# A nanobody against a minor capsid protein from Eubacteriales

## The starting interface

The starting design was a 119-residue nanobody, modelled against the N-terminal stretch and neighbouring strands of a minor capsid protein from Eubacteriales. All structures and outcomes here were predicted by computation and judged at the interface, not measured.

Target sequence: MKYPKLVPERVCTTPCTVYRTDGLNRDGSKKRTVIFEGKCFHSEKARQKLSAEKQLITLSGEALFCGDIAPDSPIVDGAVEIGGREYKIYGSEKAKNPDGTVNYTRLELI

Starting nanobody: QVKLEESGGGLVQAGRSLRLSCAASEHISSIEAIGWFRQAPGKERESVAVINLLVDYPSYADSVKGRFTISRDNAKKTLYLQMNSLKPEDTAVYYCAAINGYNLEVDSWGQGTQVTVSS

Structure prediction before any mutation:
């Protein structure tokens, strides 16, 4: 079974760039790869979440994407740039249809 | 866990309309995704229409686009499915379902309401 698109391209109106951290350059700076350049649904609703260390953190919002923006990895570690501001990715989730295909991608932002 | 109860099914002629209702035990806004599914005899259950409340936008299966409309009334805790231009192929048991927004598994199913479309 495949659900309808839960994050259709039509609702993705916010330009963004998603970077994945790919280790370090020779000078010690973080090496980054652009894995997505396009549009997302950007929710700026802050919410609180408990970290693995049992500390309360505040997420600034979320970025939702139609489909799978990172088919080579189950987790997106890096950053999202929106409107000249960079957000760190706190967590990522690929929401999957019952048939195992990815319906949408969800990035939690700090 | 939210409890869901469907109503409004029945026997109708092809080309006519029905409106299904789904009463929820909780406010629908507390559910990340909710929608309608159907199962015809001898077939697997399929999704028909879903509202993803993270983006507040309805999505439809291709087979029902332009004919079916999903809507909700949060004050009444009710989800609706307006089914127009019904075809015999729409004959099925229709289920209301609450969907987990992270893994897209159904957290709760209604008991279903039968829709039968005669030619």
């Amino acid at each position: 079974m495949k659900y309808p698109k839960l994050v259709p391209e039509r609702v993705c109106t916010t330009p963004c760039t998603v970077y994945r951290t790919d280790g370090l350059n020779r000078d010690g700076s973080k090496k980054r790869t652009v894995i997505f350049e396009g549009k997302c649904f950007h929710s700026e609703k802050a919410r609180q979440k408990l970290s693995a260390e049992k500390q309360l953190i505040t997420l600034s919002g979320e970025a939702l994407f139609c489909g799978d923006i990172a088919p080579d990895s189950p987790i997106v570690d890096g950053a999202v740039e929106i409107g000249g501001r960079e957000y760190k990715i706190y967590g990522s989730e690929k929401a999957k249809n019952p048939d195992g295909t990815v319906n949408y991608t969800r990035l939690e932002l700090i | 866990q939210v409890k869901l109860e469907e109503s409004g099914g029945g026997l109708v002629q092809a080309g006519r309309s029905l409106r299904l209702s789904c009463a929820a035990s909780e406010h629908i806004s507390s559910i990340e995704a909710i929608g309608w599914f159907r199962q015809a005899p001898g077939k697997e259950r399929e999704s028909v229409a879903v509202i993803n409340l993270l983006v507040d936008y309805p999505s439809y299966a291709d087979s029902v686009k332009g004919r079916f409309t999903i809507s909700r009334d949060n004050a009444k805790k009710t989800l609706y499915l307006q089914m127009n231009s019904l075809k015999p192929e729409d004959t099925a048991v229709y289920y209301c379902a609450a969907i987990n927004g992270y893994n897209l598994e159904v957290d709760s199913w209604g008991q279903g309401t039968q829709v039968t479309v005669s030619s």

Residues are numbered sequentially along each chain, without an antibody numbering scheme. The binder's framework residues Phe37 and Ser47 lay against the target's first few residues. Its CDR2 loop followed the target from Pro4 to a helix bearing Arg10 and Val11, and also reached Phe41 and Leu64. CDR3 met the target's Tyr3, Leu6 and a face of strands, where Glu32 of CDR1 formed a salt bridge with the target's Arg106.

Each design was made from, and compared with, the best one so far, called the parent sequence.

## CDR2 and the CDR1 salt bridge

Carrying methionine in place of Val55, the binder was predicted to fall far short of the parent sequence in binding the target. This CDR2 valine had nestled against the target's Val11 and Phe41. The new design could not be placed reliably, so its contacts are unknown, but a long, flexible side chain may fit poorly where a compact one sat.

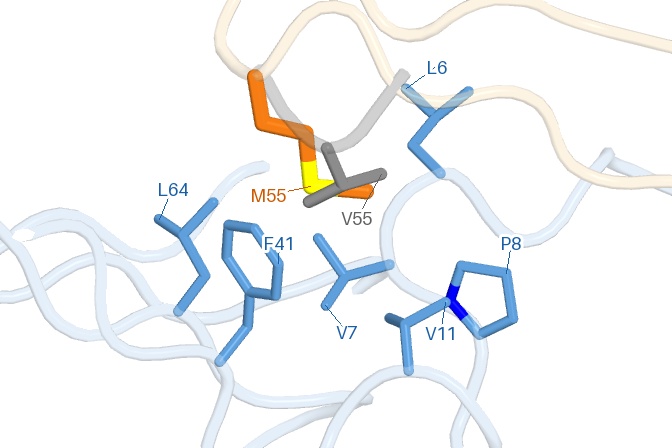
Methionine in place of Val55 near the target's Val11 and Phe41, with the old side chain gray, the new one orange and target residues blue. These views use one predicted model apiece and draw its polar contacts as dashes; the discussion ignores those that don't recur across predictions.

The predicted verdict on alanine in place of Glu32 was reduced binding. Alanine lacked the reach and charge to pair with the target's Arg106, and the binder's Tyr102 also lost its hydrogen bond to the target's Arg47. An acid seems well suited to this arginine-bearing patch.

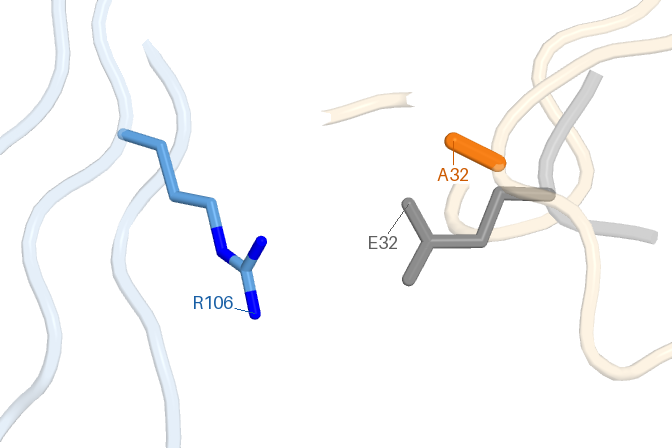
Alanine in place of Glu32, beside the target's Arg106.

Proline in place of Glu32, with asparagine in place of Tyr57, made the binder inferior to the parent sequence in modelled binding. The salt bridge disappeared again, as did hydrogen bonds from the binder's Tyr102 to the target's Arg47 and Arg106. Asparagine still hydrogen-bonded to the target's Arg10 and touched Val11, but lacked the ring that had covered Pro8. Either replacement could have contributed.

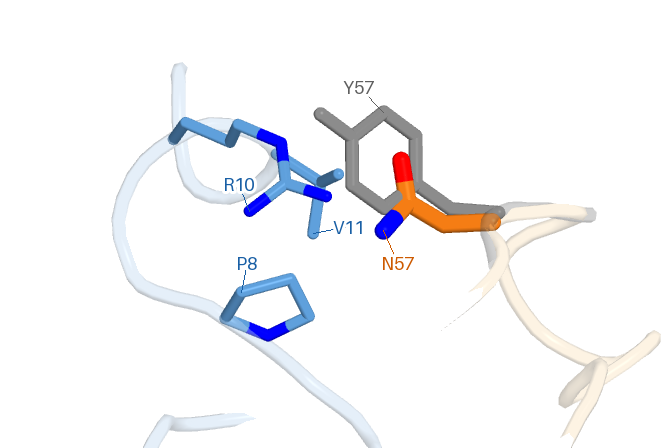
Asparagine in place of Tyr57, near the target's Pro8, Arg10 and Val11.

With proline in place of Val55, the binder was expected to underperform the parent sequence. Proline preserved the contacts with the target's Val11 and Phe41, but the binder's Leu54 moved from Leu64 to Phe41, and its Tyr102 lost hydrogen bonds to both arginines. Proline's constrained backbone may have disturbed the surrounding fit.

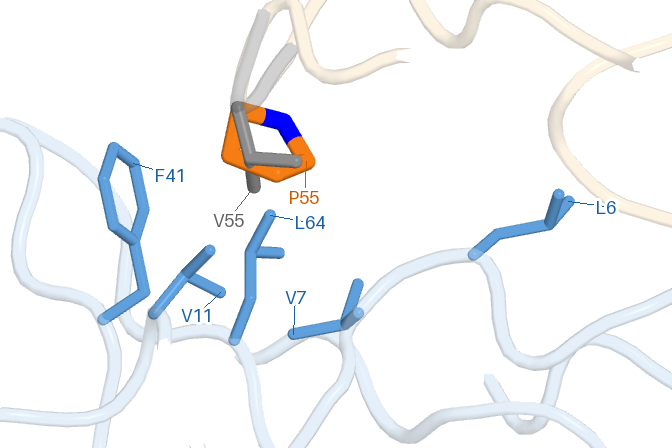
Proline in place of Val55, near the target's Val11, Phe41 and Leu64.

## CDR3 and the helix contact

For arginine in place of Glu105, the computed verdict was improved binding. Neither side chain at this CDR3 position touched the target consistently, and the binder's Tyr102 even lost its hydrogen bond to the target's Arg106. The contacts do not explain the gain. This design became the parent sequence.

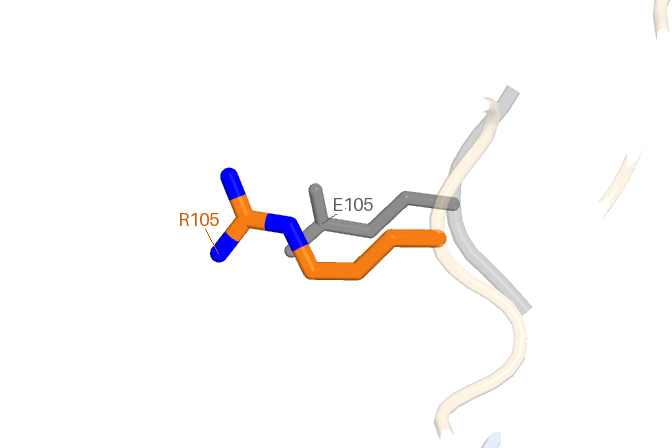
Arginine in place of Glu105, with no target residue close enough to draw.

In predicted binding, tyrosine in place of Leu104 left the binder far inferior to the parent sequence. Leucine had sat among the target's Tyr3, Leu6, Ala95, Lys96, Asn103 and Tyr104, with a backbone hydrogen bond to Tyr3. The new ring kept only Leu6 and reached toward Asn97 and Pro98, while the binder's Phe37 and Ile99 also lost hold of the target's Tyr3. The ring was probably too bulky for this pocket.

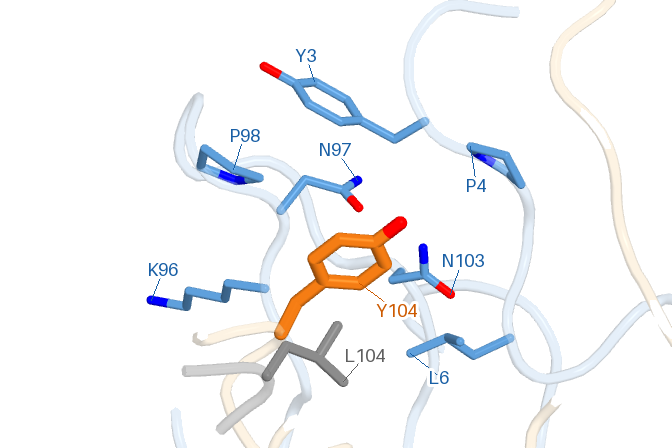
Tyrosine in place of Leu104, among the target's Tyr3, Leu6, Asn97 and Pro98.

A design with tryptophan in place of Tyr102 and proline in place of Leu104 was predicted to bind far less well than the parent sequence. No dependable arrangement emerged. The binder's Tyr102 had hydrogen-bonded to the target's Arg47 and Glu108. Tryptophan lacks its hydroxyl, and proline lacks leucine's reach and backbone NH, so both were plausible causes.

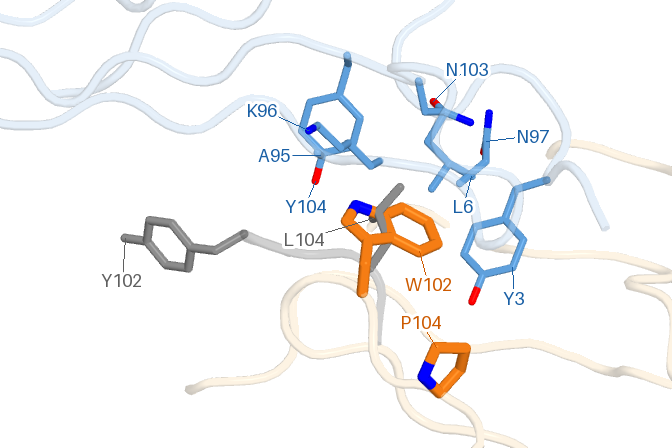
Tryptophan in place of Tyr102 and proline in place of Leu104, laid onto the earlier pose near the target's Tyr3, Leu6 and Tyr104.

The modelled verdict on arginine in place of Tyr57, with tyrosine in place of Ile99, was greatly reduced binding. The new arginine put a positive charge close to the target's Arg10, while Tyr99 rested on the target's Pro4 instead of Tyr3. The binder shifted and lost its Glu32 salt bridge. Charge repulsion and added bulk may both have mattered.

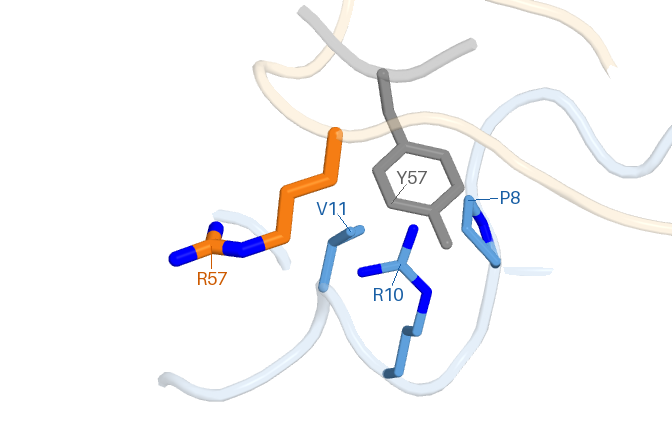
Arginine in place of Tyr57, near the target's Pro8, Arg10 and Val11.

## In and around the three loops

Leucine in place of Ile31, with asparagine in place of Leu53, made the binder superior to the parent sequence in computed binding. Neither position, in CDR1 and CDR2 respectively, made lasting target contact before or after. The binder's Leu54 gained contact with the target's Tyr104, so a subtle loop adjustment is possible, though neither replacement can be credited alone. Both were carried forward.

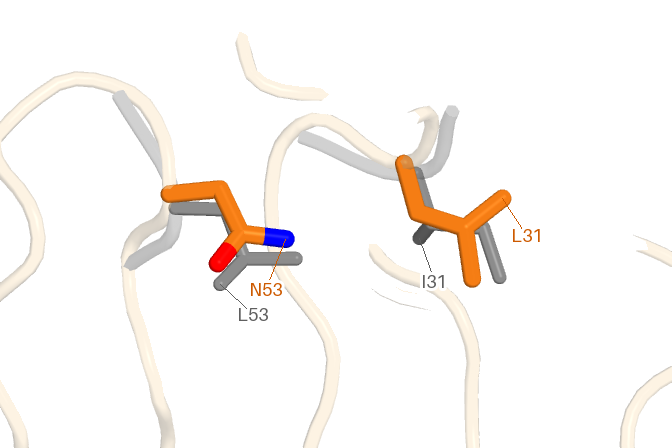
Leucine in place of Ile31 and asparagine in place of Leu53, with no target residue close enough to draw.

Bearing alanine in place of Val55 and tyrosine in place of Asn103, the binder was expected to trail the parent sequence by a wide margin. Its position on the target became uncertain. Valine had touched the target's Val7, Val11 and Phe41, whereas asparagine had only grazed Glu93 and Lys96. Alanine may have left a hydrophobic gap, or tyrosine may have crowded the strands.

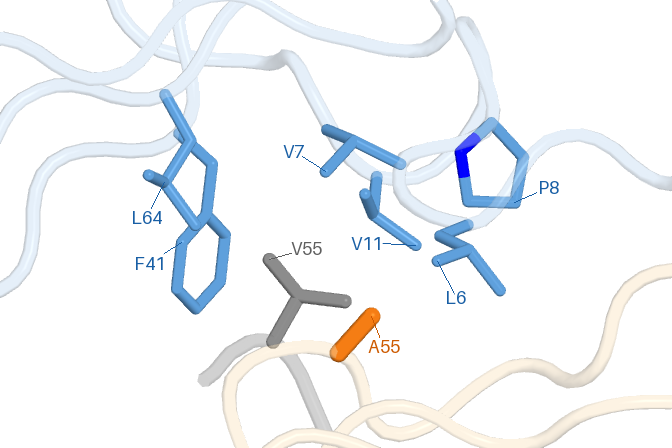
Alanine in place of Val55, near the target's Val7, Val11 and Phe41.

For phenylalanine in place of Leu104, with methionine in place of Val106, the predicted verdict was sharply reduced binding. Like tyrosine before it, phenylalanine reached the target's Asn97 and Pro98 and left Ala95, Asn103 and Tyr104. Its backbone bonded to Lys96 instead of Tyr3. Methionine lost valine's faint contact with the target's Tyr3, and the binder's Glu32 salt bridge broke. The resemblance suggests another poorly fitting ring, though methionine's share is unknown.

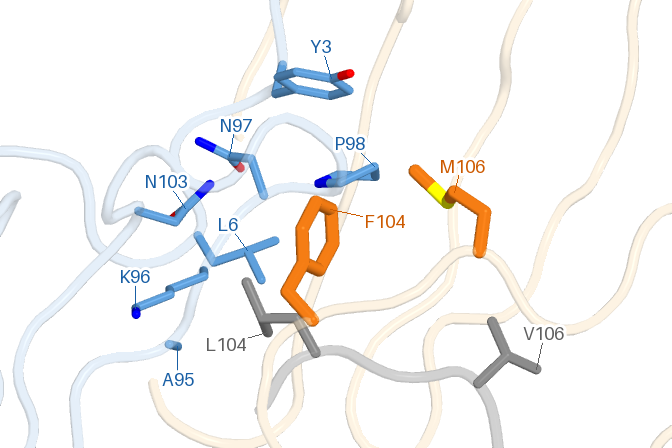
Phenylalanine in place of Leu104 and methionine in place of Val106, near the target's Tyr3, Lys96 and Pro98.

Phenylalanine in place of Asn52, again with methionine in place of Val106, left modelled binding far below that of the parent sequence. This CDR2 asparagine had hydrogen-bonded to the backbone of the target's Leu6. Phenylalanine touched the target's Leu6, Val7 and Tyr104 but could not supply that bond, and the binder's Leu54 and Val55 lost contacts. Methionine only brushed the target's Tyr3, so position 52 seems the likelier cause.

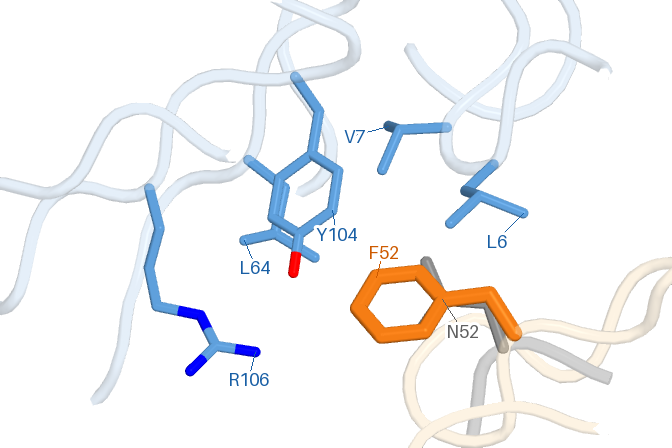
Phenylalanine in place of Asn52, near the target's Leu6, Val7 and Tyr104.

With glutamate in place of Asp107, the binder was predicted to roughly match the parent sequence. This CDR3 replacement preserved the charge at a position without regular target contact. The binder's Ser47 regained a hydrogen bond to the backbone of the target's Lys2, to no clear benefit, and aspartate stayed.

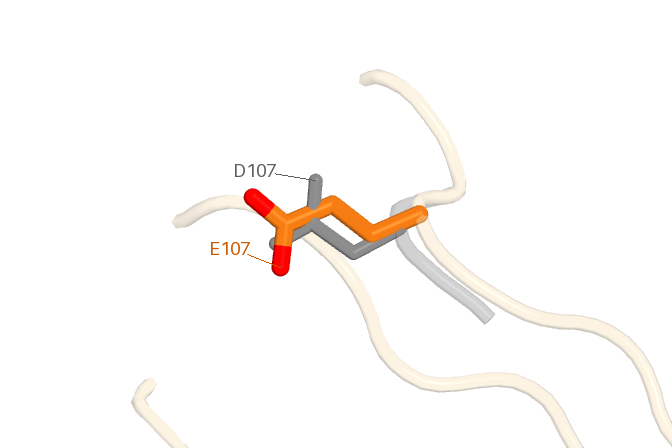
Glutamate in place of Asp107, with no target residue close enough to draw.

## The surface around the target's Leu6 and the helix

The computed verdict on tryptophan in place of Tyr57, with isoleucine in place of Leu104, was much weaker binding. Tryptophan stayed on the target's Arg10 and Val11 but missed Pro8. Isoleucine kept most of leucine's neighbours, yet lost both the packing and the backbone bond with the target's Tyr3, bonding to Lys96 instead. The binder's Phe37 also left Tyr3. Branching nearer the backbone may have spoiled the fit, although isoleucine was not tested alone.

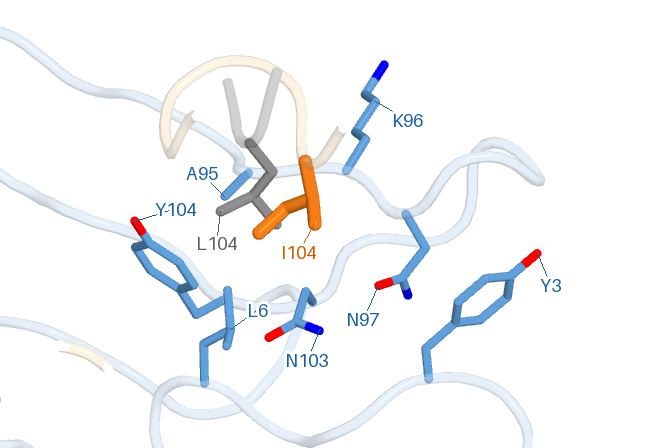
Isoleucine in place of Leu104, among the target's Tyr3, Leu6 and Lys96.

Alanine in place of Asn52, with isoleucine in place of Leu54, made the binder far inferior to the parent sequence in expected binding. Alanine touched the target's Leu6 but could not hydrogen-bond to its backbone. Isoleucine kept the target's Leu64 while losing Tyr104 and Arg106, and the binder's Gly101 lost its backbone bonds to those same residues. Losing the asparagine's bond had now accompanied a large drop with both a bigger and a smaller side chain.

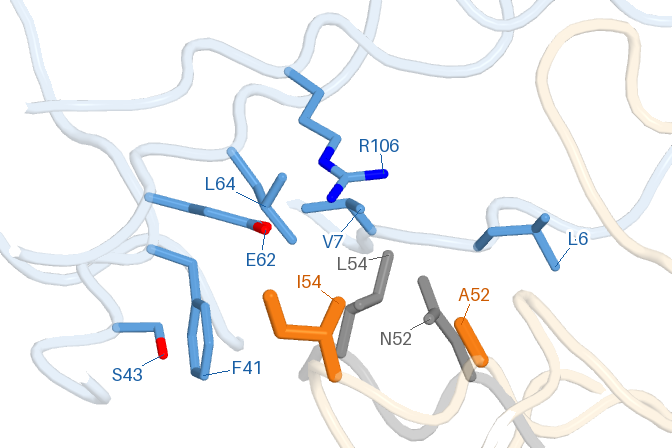
Alanine in place of Asn52 and isoleucine in place of Leu54, near the target's Leu6, Leu64 and Arg106.

Carrying leucine in place of Ala33 and tryptophan in place of Tyr57, the binder was predicted to outperform the parent sequence. The CDR1 leucine reached just far enough to graze the target's Leu6 and Tyr104, while tryptophan covered Pro8, Arg10 and Val11 as tyrosine had. Extra hydrophobic surface may have helped, despite small packing losses at the binder's Asn52 and Leu54. Both replacements entered the parent sequence, and tryptophan's acceptance here points to Ile104 as the earlier liability.

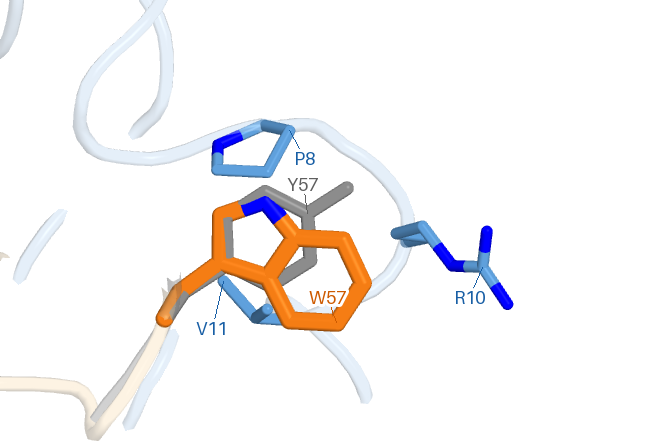
Tryptophan in place of Tyr57, against the target's Pro8, Arg10 and Val11.

For isoleucine in place of Leu54, with tyrosine in place of Trp57, the modelled verdict was essentially unchanged binding. Isoleucine held the target's Leu64 but not Arg106, and tyrosine covered the same residues as tryptophan. Unless the effects cancelled, either ring served, and the earlier drop with Ile54 owed more to Ala52. The parent sequence was retained.

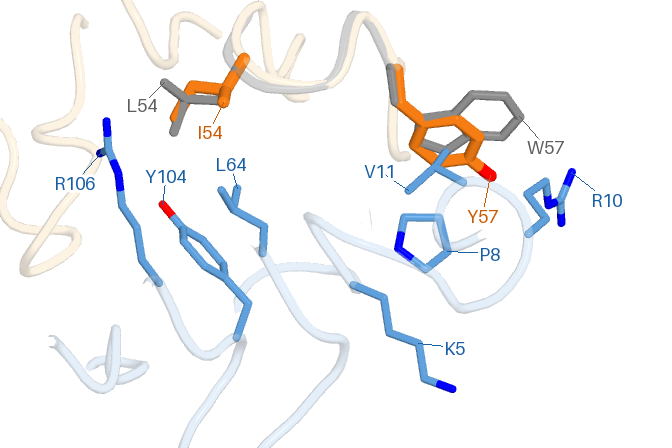
Isoleucine in place of Leu54 and tyrosine in place of Trp57, near the target's Leu64, Pro8, Arg10 and Val11.

Phenylalanine in place of Leu33, with asparagine in place of Ile99, left the binder far behind the parent sequence in predicted binding. Phenylalanine now lay against the target's Tyr3, which the polar asparagine no longer held as isoleucine had. The binder's Glu32 salt bridge and the bond from its Gly101 to the target's Tyr104 both disappeared. Added bulk, lost hydrophobic contact or both could have been responsible.

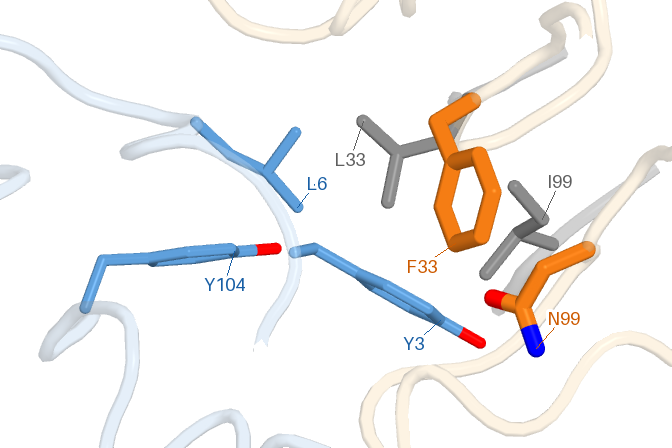
Phenylalanine in place of Leu33 and asparagine in place of Ile99, near the target's Tyr3, Leu6 and Tyr104.

## The whole interface

The best design carried Leu31, Leu33, Asn53, Trp57 and Arg105. Its interface was modelled with confidence, and it was predicted to bind far better than the start.

Final nanobody: QVKLEESGGGLVQAGRSLRLSCAASEHISSLELIGWFRQAPGKERESVAVINNLVDWPSYADSVKGRFTISRDNAKKTLYLQMNSLKPEDTAVYYCAAINGYNLRVDSWGQGTQVTVSS

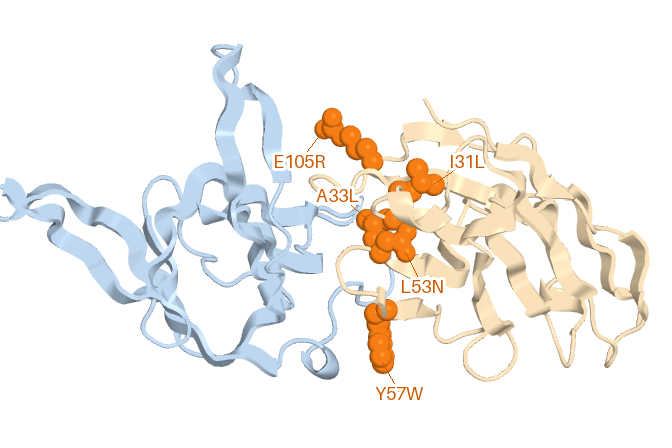
The final complex, with the target pale blue, the binder pale orange and side chains that differ from the start as orange spheres.

The predictions favored preserving the central contacts while varying their surroundings, since most retained replacements touched the target little or not at all. They favored leucine at binder position 104, in the pocket by the target's Tyr3 and Leu6, with Phe37 and Ile99 also holding Tyr3. In CDR2 they favored Asn52 for bonding to the backbone of the target's Leu6, leucine or isoleucine at 54 against Leu64, a compact Val55 against Val11 and Phe41, and an aromatic ring at 57 over Pro8, Arg10 and Val11. On the strands, they favored the binder's Glu32 opposite the target's Arg106, and its Tyr102 bonding to Arg47 and Glu108.

The predictions disfavored removing the acid at binder position 32, putting methionine or proline at 55, and putting tyrosine at 104. Evidence from paired replacements also argued, less directly, against other substitutes at 104, losing Asn52 or Ile99, and placing a positive charge beside the target's Arg10.